Target, pyridoxamine 5'-phosphate oxidase: MDTVERTGTGAPVGSGGLATAERPRASAGLAELTPEESYALLATVPVGRIVYTDHALPAIQPVNFVLDGPDVVFRTAEGSKLAVAASRAVVAFEVDSFDADARSGWSVVLVGRTFEVTEPVERARLLALPLVTFVPGVRDRVIKVVPRIVTGRRILR

Starting binder, a nanobody of 121 residues: QVQLVESGGGLVQAGGSLRLSCAASGFTSSSYIIYWYRQAPGKEREWVAAIYSSSGKTRYADSVKGRFTISRDNAKNTVYLQMNSLKPEDTAVYYCNVNEFGDTGELDRYWGQGTQVTVSA

Predicted starting complex, target first:
């Protein structure tokens, strides 16, 4: 299938900022991560935070997750407010790791649309991914976040 | 515009091999990730493999790990998927996909038209 999918602005912004193609040099203390670095870091932490809208208010919930290619996959309980509120919505997904003693760390934010995976064969495939749940109880609903924007930052000392 | 053209699909017996090619052009950014996906009849499109543009690192879905290898020839602007030890469940249309990243982290996704792989028992 030959399709094009764009996020954010679909065309170059007008006159401003044309002079440079390089990533900004990090100032002391903060650097931008490349998308590759961001994805590498996502694989090192088993918990992220989904940020969604619940009855017109922002909500945040920690979830265990894995990557399926570029996409975030997590599981949730039947009847959960997260599954209802996040389905087919645009959400943010944030992962970080900070060491207060070293004053260093990183954060990655994905912005994208969520989908509940209901097709039985695909759902079974995603449930077989190595996702460790830390809380007792059945989490049969599979949610996928398909990123449209990926940003990452690292605190440098 | 990024343009992607897959080739190399065909009919092969179980246990055999095929190499798919994806000729890629039209990048406006040096920051992109190239993926292979596949879609069997009546199923959702599923991720198979990825190769990162700058590092060359690769990632694979568990179902193909050890059997498939993604690689890149920068001189030819071509990405390959070497598929070994093929099984009937590998039968699908295989798609090349690019996620190209802009300065603000916005990504654009580009898809090829696909190439059919059929693995007979």
């Amino acid at each position: 299938m030959d399709t094009v999918e764009r996020t954010g602005t679909g065309a170059p912004v007008g006159s401003g900022g044309l002079a440079t193609a390089e990533r900004p040099r990090a100032s002391a203390g903060l650097a931008e991560l490349t998308p590759e670095e961001s994805y590498a870091l996502l694989a090192t932490v088993p918990v992220g935070r989904i940020v969604y809208t619940d009855h017109a208010l922002p909500a945040i919930q920690p979830v265990n997750f894995v990557l399926d290619g570029p996409d975030v996959v997590f599981r949730t309980a039947e009847g959960s407010k997260l599954a209802v509120a996040a389905s087919r919505a645009v959400v943010a997904f944030e992962v970080d790791s900070f060491d207060a003693d070293a004053r260093s760390g990183w954060s990655v934010v994905l912005v994208g649309r969520t989908f509940e995976v209901t097709e039985p064969v695909e759902r079974a495939r995603l449930l077989a991914l190595p996702l460790v749940t830390f809380v007792p109880g059945v989490r049969d609903r599979v949610i996928k976040v398909v990123p449209r924007i990926v940003t990452g930052r690292r605190i440098l000392r | 515009q990024v343009q992607l053209v897959e080739s190399g699909g065909g009919l092969v017996q179980a246990g055999g091999s095929l190499r798919l090619s994806c000729a890629a052009s039209g990048f406006t950014s040096s920051s992109y990730i190239i993926y292979w996906y596949r879609q069997a009849p009546g199923k959702e499109r599923e991720w198979v493999a990825a190769i990162y543009s700058s590092s060359g690192k690769t990632r694979y879905a568990d179902s193909v790990k050890g059997r498939f290898t993604i690689s890149r020839d920068n001189a030819k602007n071509t990405v390959y998927l070497q598929m070994n030890s093929l099984k009937p469940e590998d039968t699908a249309v295989y798609y090349c996909n690019v996620n190209e990243f802009g300065d603000t982290g916005e990504l654009d996704r580009y898809w090829g038209q696909g190439t059919q792989v059929t693995v007979s028992a």

The site spans a target helix carrying P35, E36, Y39 and A40, the turn from D68 to D71, a strand from V146 to T151, and helical residues V121, E122 and R125. At the start, the nanobody's CDR2 hydrogen-bonds to the helix, CDR1 touches the turn, and CDR3 pairs with the strand. Framework residues W47 and E46 add contact with the turn and a salt bridge to target R125, respectively. Numbering is sequential along each chain and follows no antibody scheme.

All structures and binding effects described here are computed, and none has been measured. Each variant is made from the best design so far, called the reference, and compared with it.

## Variant 1: R109K

When introduced into this binder, R109K is predicted to impair binding severely. In the reference, R109 of CDR3 pairs its backbone with target E5 and hydrogen-bonds to the backbone of target P147. The variant has no reliable pose. Lysine keeps the charge, so the reach and branched hydrogen-bond donors of arginine are probably what is missed.

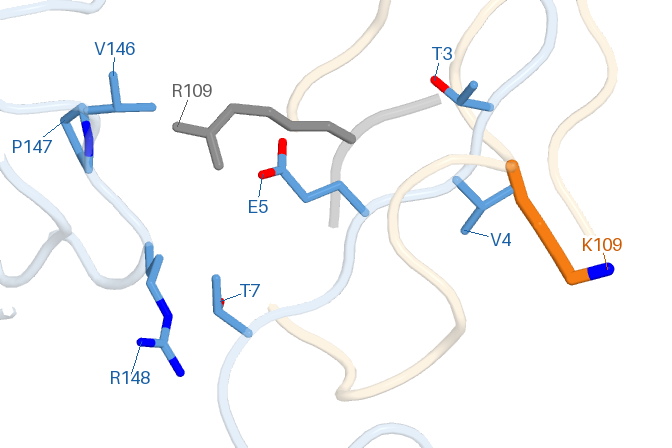
R109K laid onto the earlier pose near target E5, V146 and P147, with the old side chain gray, the new one orange and target residues blue. In every panel, a dashed line is a polar contact in that particular model; the text follows the consensus of the predictions, so the two can differ.

## Variant 2: S55Y and G105Y

Under S55Y and G105Y, the modelled interface becomes much weaker. S55 in CDR2 hydrogen-bonds to target E36, while G105 in CDR3 pairs backbones with target V150. With both tyrosines present, the binder cannot be placed with confidence. Either ring could crowd a close approach, but their effects cannot be separated.

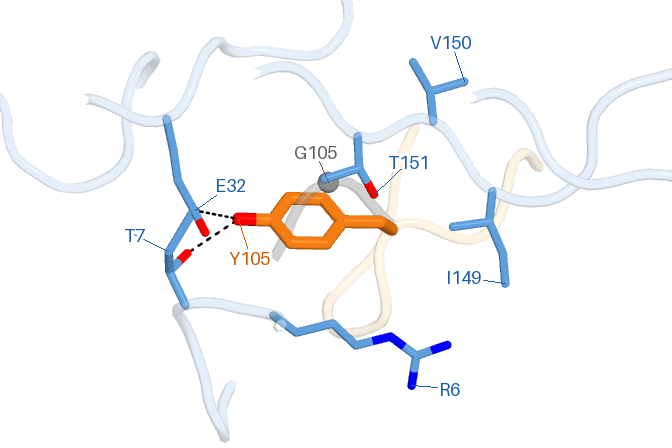
G105Y with target I149, V150 and T151.

## Variant 3: S55T

If the binder undergoes S55T, its complex is expected to form less readily. Serine bonds to target E36 through both backbone and side chain. Threonine keeps a hydroxyl, yet its pose is uncertain. As perhaps with tyrosine, extra bulk may disturb this serine-rich turn.

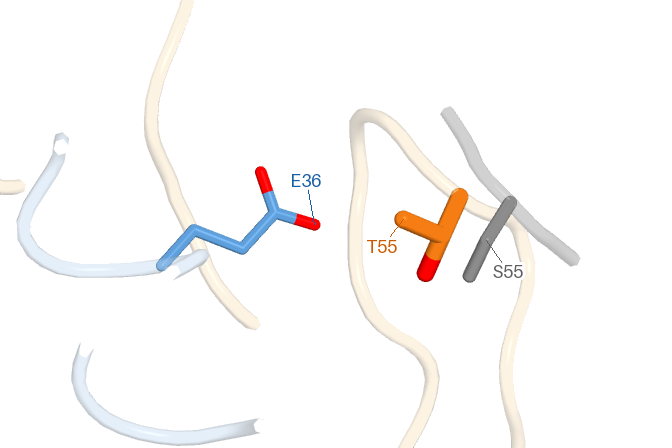
S55T beside target E36.

## Variant 4: Y35L

Our model suggests that Y35L greatly hinders recognition of the target. The CDR1 tyrosine rests against target P70, and the leucine variant finds no dependable placement. Aromatic rings stack well on proline, and a shorter aliphatic side chain plausibly offers too little surface.

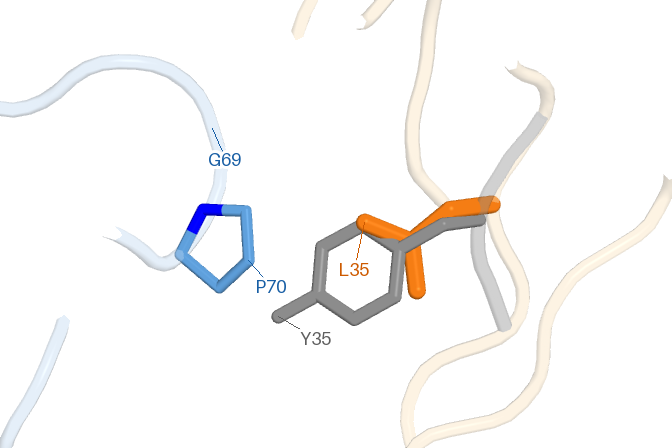
Y35L beside target G69 and P70.

## Variant 5: S53H

S53H on the binder sends predicted binding sharply up. In CDR2, serine bonds to target E36 through backbone and side chain, whereas histidine keeps only the backbone bond, and the binder shifts on the target. Losing a hydrogen bond does not explain the gain, which may come from the new seating. S53H is carried forward in the new reference.

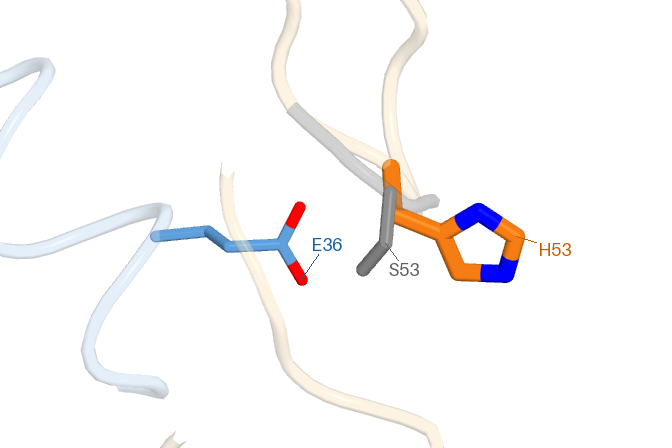
S53H beside target E36.

## Variant 6: I33G

Predicted binding after I33G deteriorates markedly. In the reference, this CDR1 isoleucine lies against target E36 and Y39, and without it no trustworthy complex emerges. Glycine presumably leaves a gap against the helix and makes the binder's backbone more flexible.

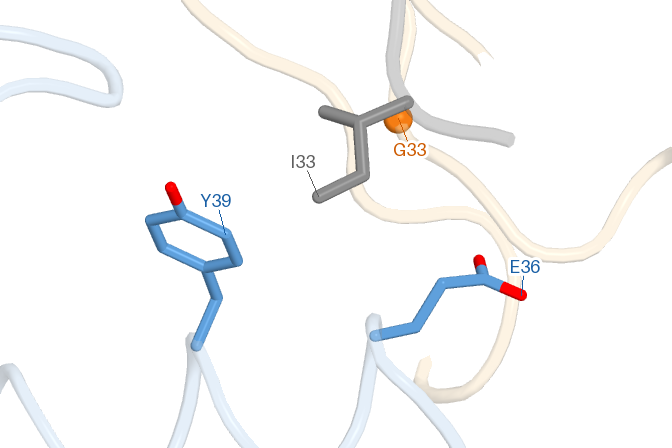
I33G laid onto the earlier pose, with target E36 and Y39.

## Variant 7: F101M

Introducing F101M is predicted to impair binding strongly. F101 in CDR3 touches target P35, Y39 and V150, spanning helix and strand. The methionine variant has no well-defined pose. Its side chain is hydrophobic but narrow and flexible, and probably cannot replace a flat ring between these surfaces.

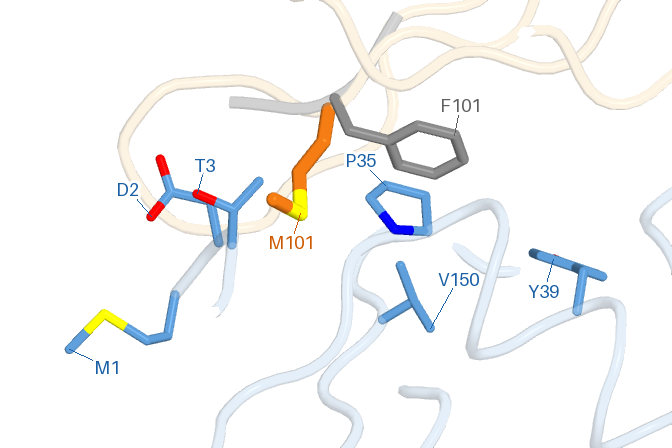
F101M with target P35, Y39 and V150.

## Variant 8: F101V

With F101V, the computed interface becomes far weaker, and the binder's placement is again unresolved. Valine is likely too short to span target P35, Y39 and V150 as phenylalanine does. Together with methionine, it suggests that hydrophobicity alone is insufficient here.

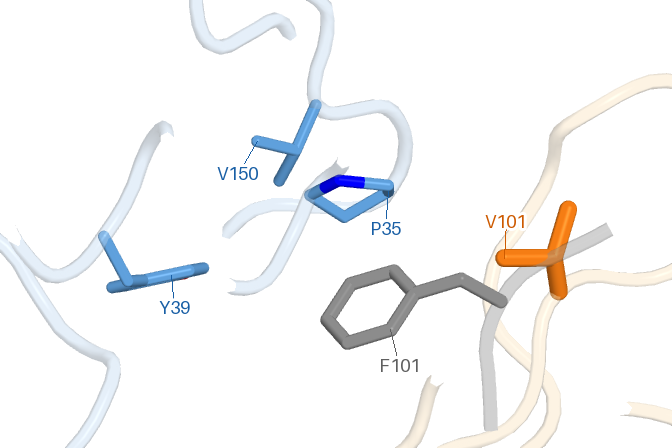
F101V laid onto the earlier pose, with target P35, Y39 and V150.

## Variant 9: I33L

If the binder takes I33L, the complex is expected to form much less readily. Leucine keeps isoleucine's contacts with target E36 and Y39 and adds P35, but the pose moves. Binder Y37 and W47 gain contact with target P70, while binder Y35, F101 and L107 lose target G69, Y39 and P147, respectively. Since glycine also fares poorly, the position appears to need isoleucine's particular shape to seat the rest of the interface.

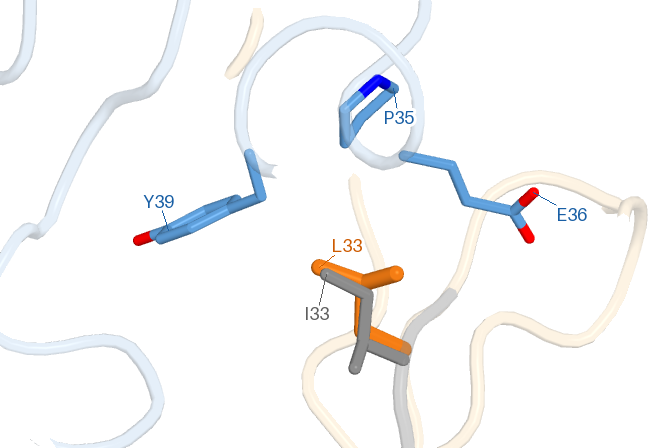
I33L with target P35, E36 and Y39, the old binder laid onto the new pose.

## Variant 10: R109Y

The model suggests that R109Y seriously hinders recognition. In the current reference, arginine hydrogen-bonds to the backbone of target P147, while the tyrosine variant yields no credible pose. Tyrosine can donate a hydrogen bond, but its rigid ring may hold the donor in the wrong place.

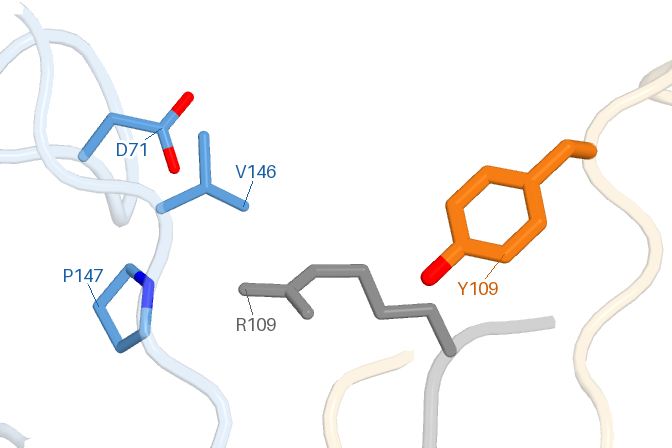
R109Y laid onto the earlier pose, with target D71, V146 and P147.

## Variant 11: R109I

R109I takes predicted binding far below the reference and leaves the pose in doubt. An isoleucine side chain cannot make arginine's bond to target P147. With lysine and tyrosine also disfavored, the likely requirement is the guanidinium group itself.

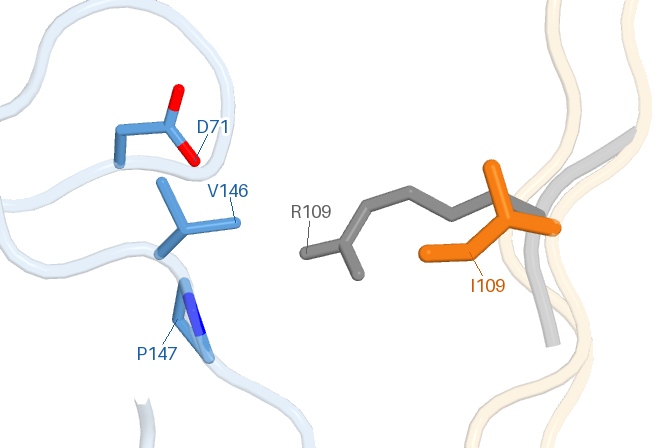
R109I laid onto the earlier pose, with target D71, V146 and P147.

## Variant 12: N99D

Modelled binding after N99D deteriorates greatly. This CDR3 asparagine only grazes target P70, yet the aspartate variant cannot be positioned reliably. The two side chains are similar in size, so the cost may lie in placing a negative charge near proline and the acidic D68 and D71 of the target.

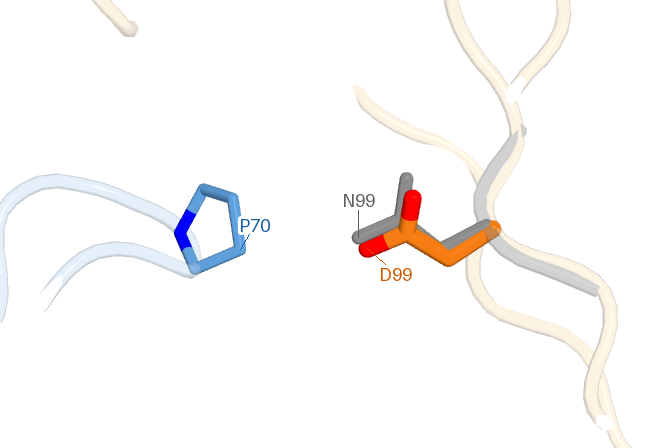
N99D laid onto the earlier pose, beside target P70.

## Variant 13: Y52F and N99L

Introduced together, Y52F and N99L are predicted to improve binding. In CDR2, Y52 contacts target Y39 and A40, whereas F52 contacts E36 and Y39. L99 turns a glancing touch on target P70 into close packing. Binder W47 gains a hydrogen bond to target D68, while binder I33 and R59 lose target E36 and L67, respectively.

A nonpolar neighbor may suit P70, consistent with the aspartate result, but neither substitution can be credited alone. Both enter the new reference.

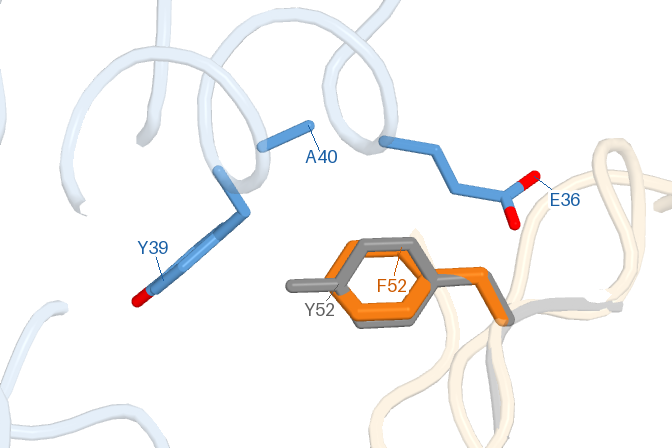
Y52F with target E36, Y39 and A40, the old binder laid onto the new pose.

## Variant 14: G105F and E106L

Under G105F and E106L, the predicted interface becomes much weaker. F105 retains the backbone bond to target V150 and adds contact with T151, while L106, like glutamate, only brushes target R148 and I149. Binder L99 moves from target P70 to Y39, binder L107 also reaches Y39, and binder F101 gains target E36. The added contacts may reflect an unfavorable rearrangement of CDR3. Both variants with a ring at 105 fare poorly, though each carries a second substitution.

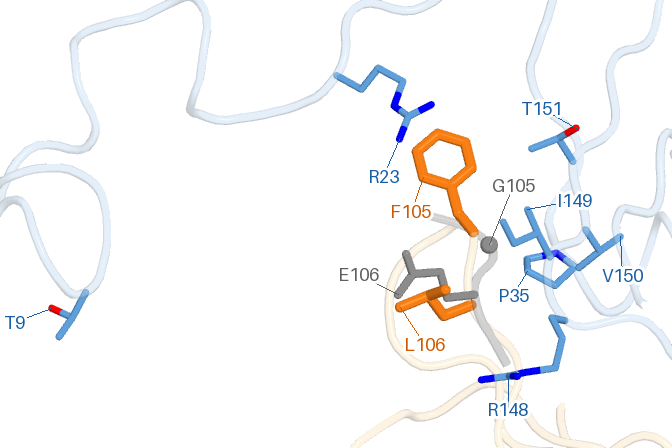
G105F and E106L with target R148, I149, V150 and T151.

## Variant 15: F101A and D108Y

If the binder undergoes F101A and D108Y, the complex is expected to form far less readily. A101 keeps target P35 but loses Y39 and V150. D108 has no persistent target contact, whereas Y108 meets R6. Binder L99 again trades target P70 for Y39, and binder L107 gains target I149 and V150. Removal of the ring at 101 is a plausible cause, given the methionine and valine results, although D108Y may contribute.

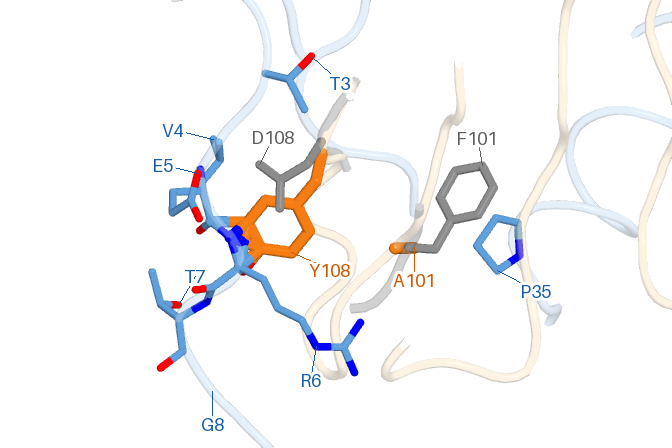
F101A and D108Y with target E5, R6 and P35.

## Variant 16: L107I

Our model suggests that L107I enhances recognition. This CDR3 leucine contacts target P147 and R148 and pairs backbones with R148. Isoleucine preserves these interactions and extends to target I149 and V150, while binder F101 gains target E36. Beta-branched residues favor an extended backbone, which may help the loop lie along the strand. L107I joins the reference.

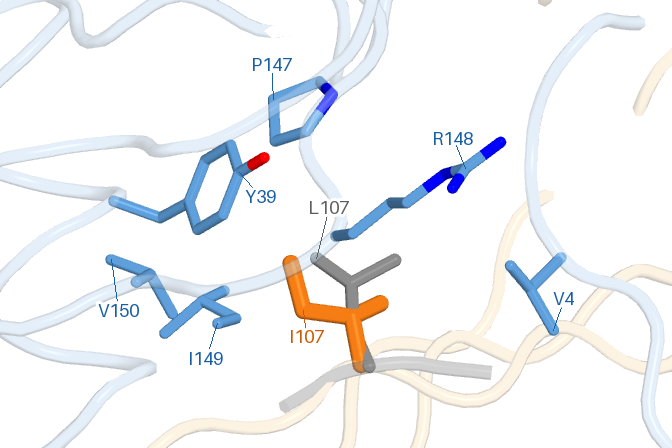
L107I with target P147, R148, I149 and V150.

## Variant 17: Y35V

Y35V brings predicted binding steeply down. Tyrosine covers target G69 and P70, but valine makes no lasting target contact. The pose shifts, binder F52 loses the contact with target A40 that it has in this reference, and binder R109 loses a salt bridge to target D71. As with leucine, the missing ring probably leaves the turn unsupported.

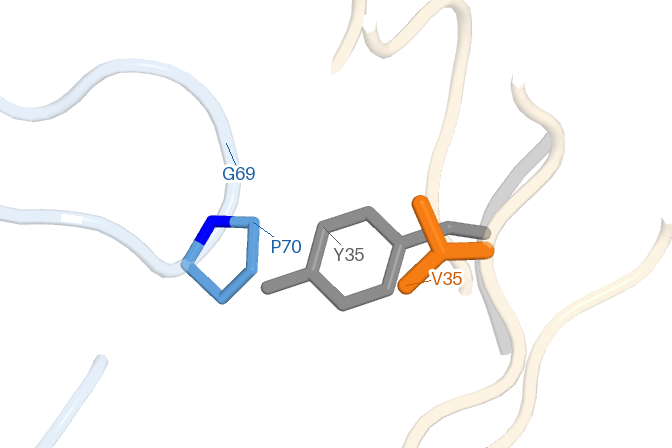
Y35V beside target G69 and P70.

## Variant 18: E106Y

Predicted binding after E106Y remains comparable. Glutamate makes only marginal contact with target R148 and I149, whereas tyrosine hydrogen-bonds to R148 and lies against I149. These contacts bring no clear benefit, perhaps because they are offset by losing a negative charge near arginine. The reference keeps E106.

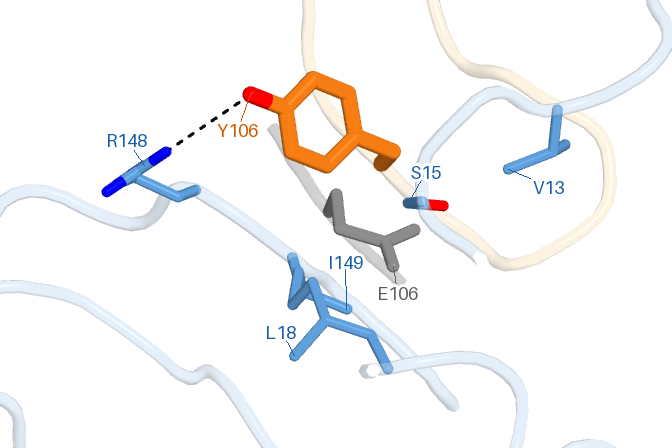
E106Y with target R148 and I149.

## What the predictions favor

The best design is variant 16, which carries Y52F, S53H, N99L and L107I. It has a confidently modelled interface and is predicted to bind far better than the starting nanobody.

Final binder: QVQLVESGGGLVQAGGSLRLSCAASGFTSSSYIIYWYRQAPGKEREWVAAIFHSSGKTRYADSVKGRFTISRDNAKNTVYLQMNSLKPEDTAVYYCNVLEFGDTGEIDRYWGQGTQVTVSA

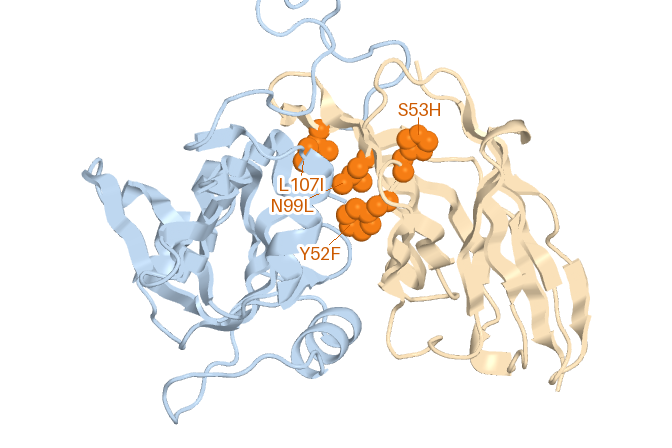
The final complex, with the target pale blue, the binder pale orange and side chains that differ from the start as orange spheres.

Against the target helix, the predictions favor isoleucine at binder position 33 and phenylalanine at 101, where the ring links target P35 and Y39 to V150. Histidine is preferred to serine at 53, and H53 and S54 both hydrogen-bond to target E36. The turn around target P70 favors tyrosine at binder position 35 and leucine at 99, the latter supported only in combination with F52.

Along the target strand, the favored binder pairs backbones through G105 and I107, covers P147 to V150 with that isoleucine, and uses R109 to reach both target P147 and D71. Framework contacts from binder W47 to target D68 and from binder E46 to target R125 complete the interface, though their importance is untested.

The predictions argue against replacing R109, giving up the rings at 35 or 101, reshaping I33, putting a negative charge at 99 and, more tentatively, adding bulk at 55 or 105. Position 106 tolerates tyrosine without benefit. Added contacts alone are a poor guide, and the target appears to favor side chains that fit closely while leaving their neighbors seated on the helix, turn and strand.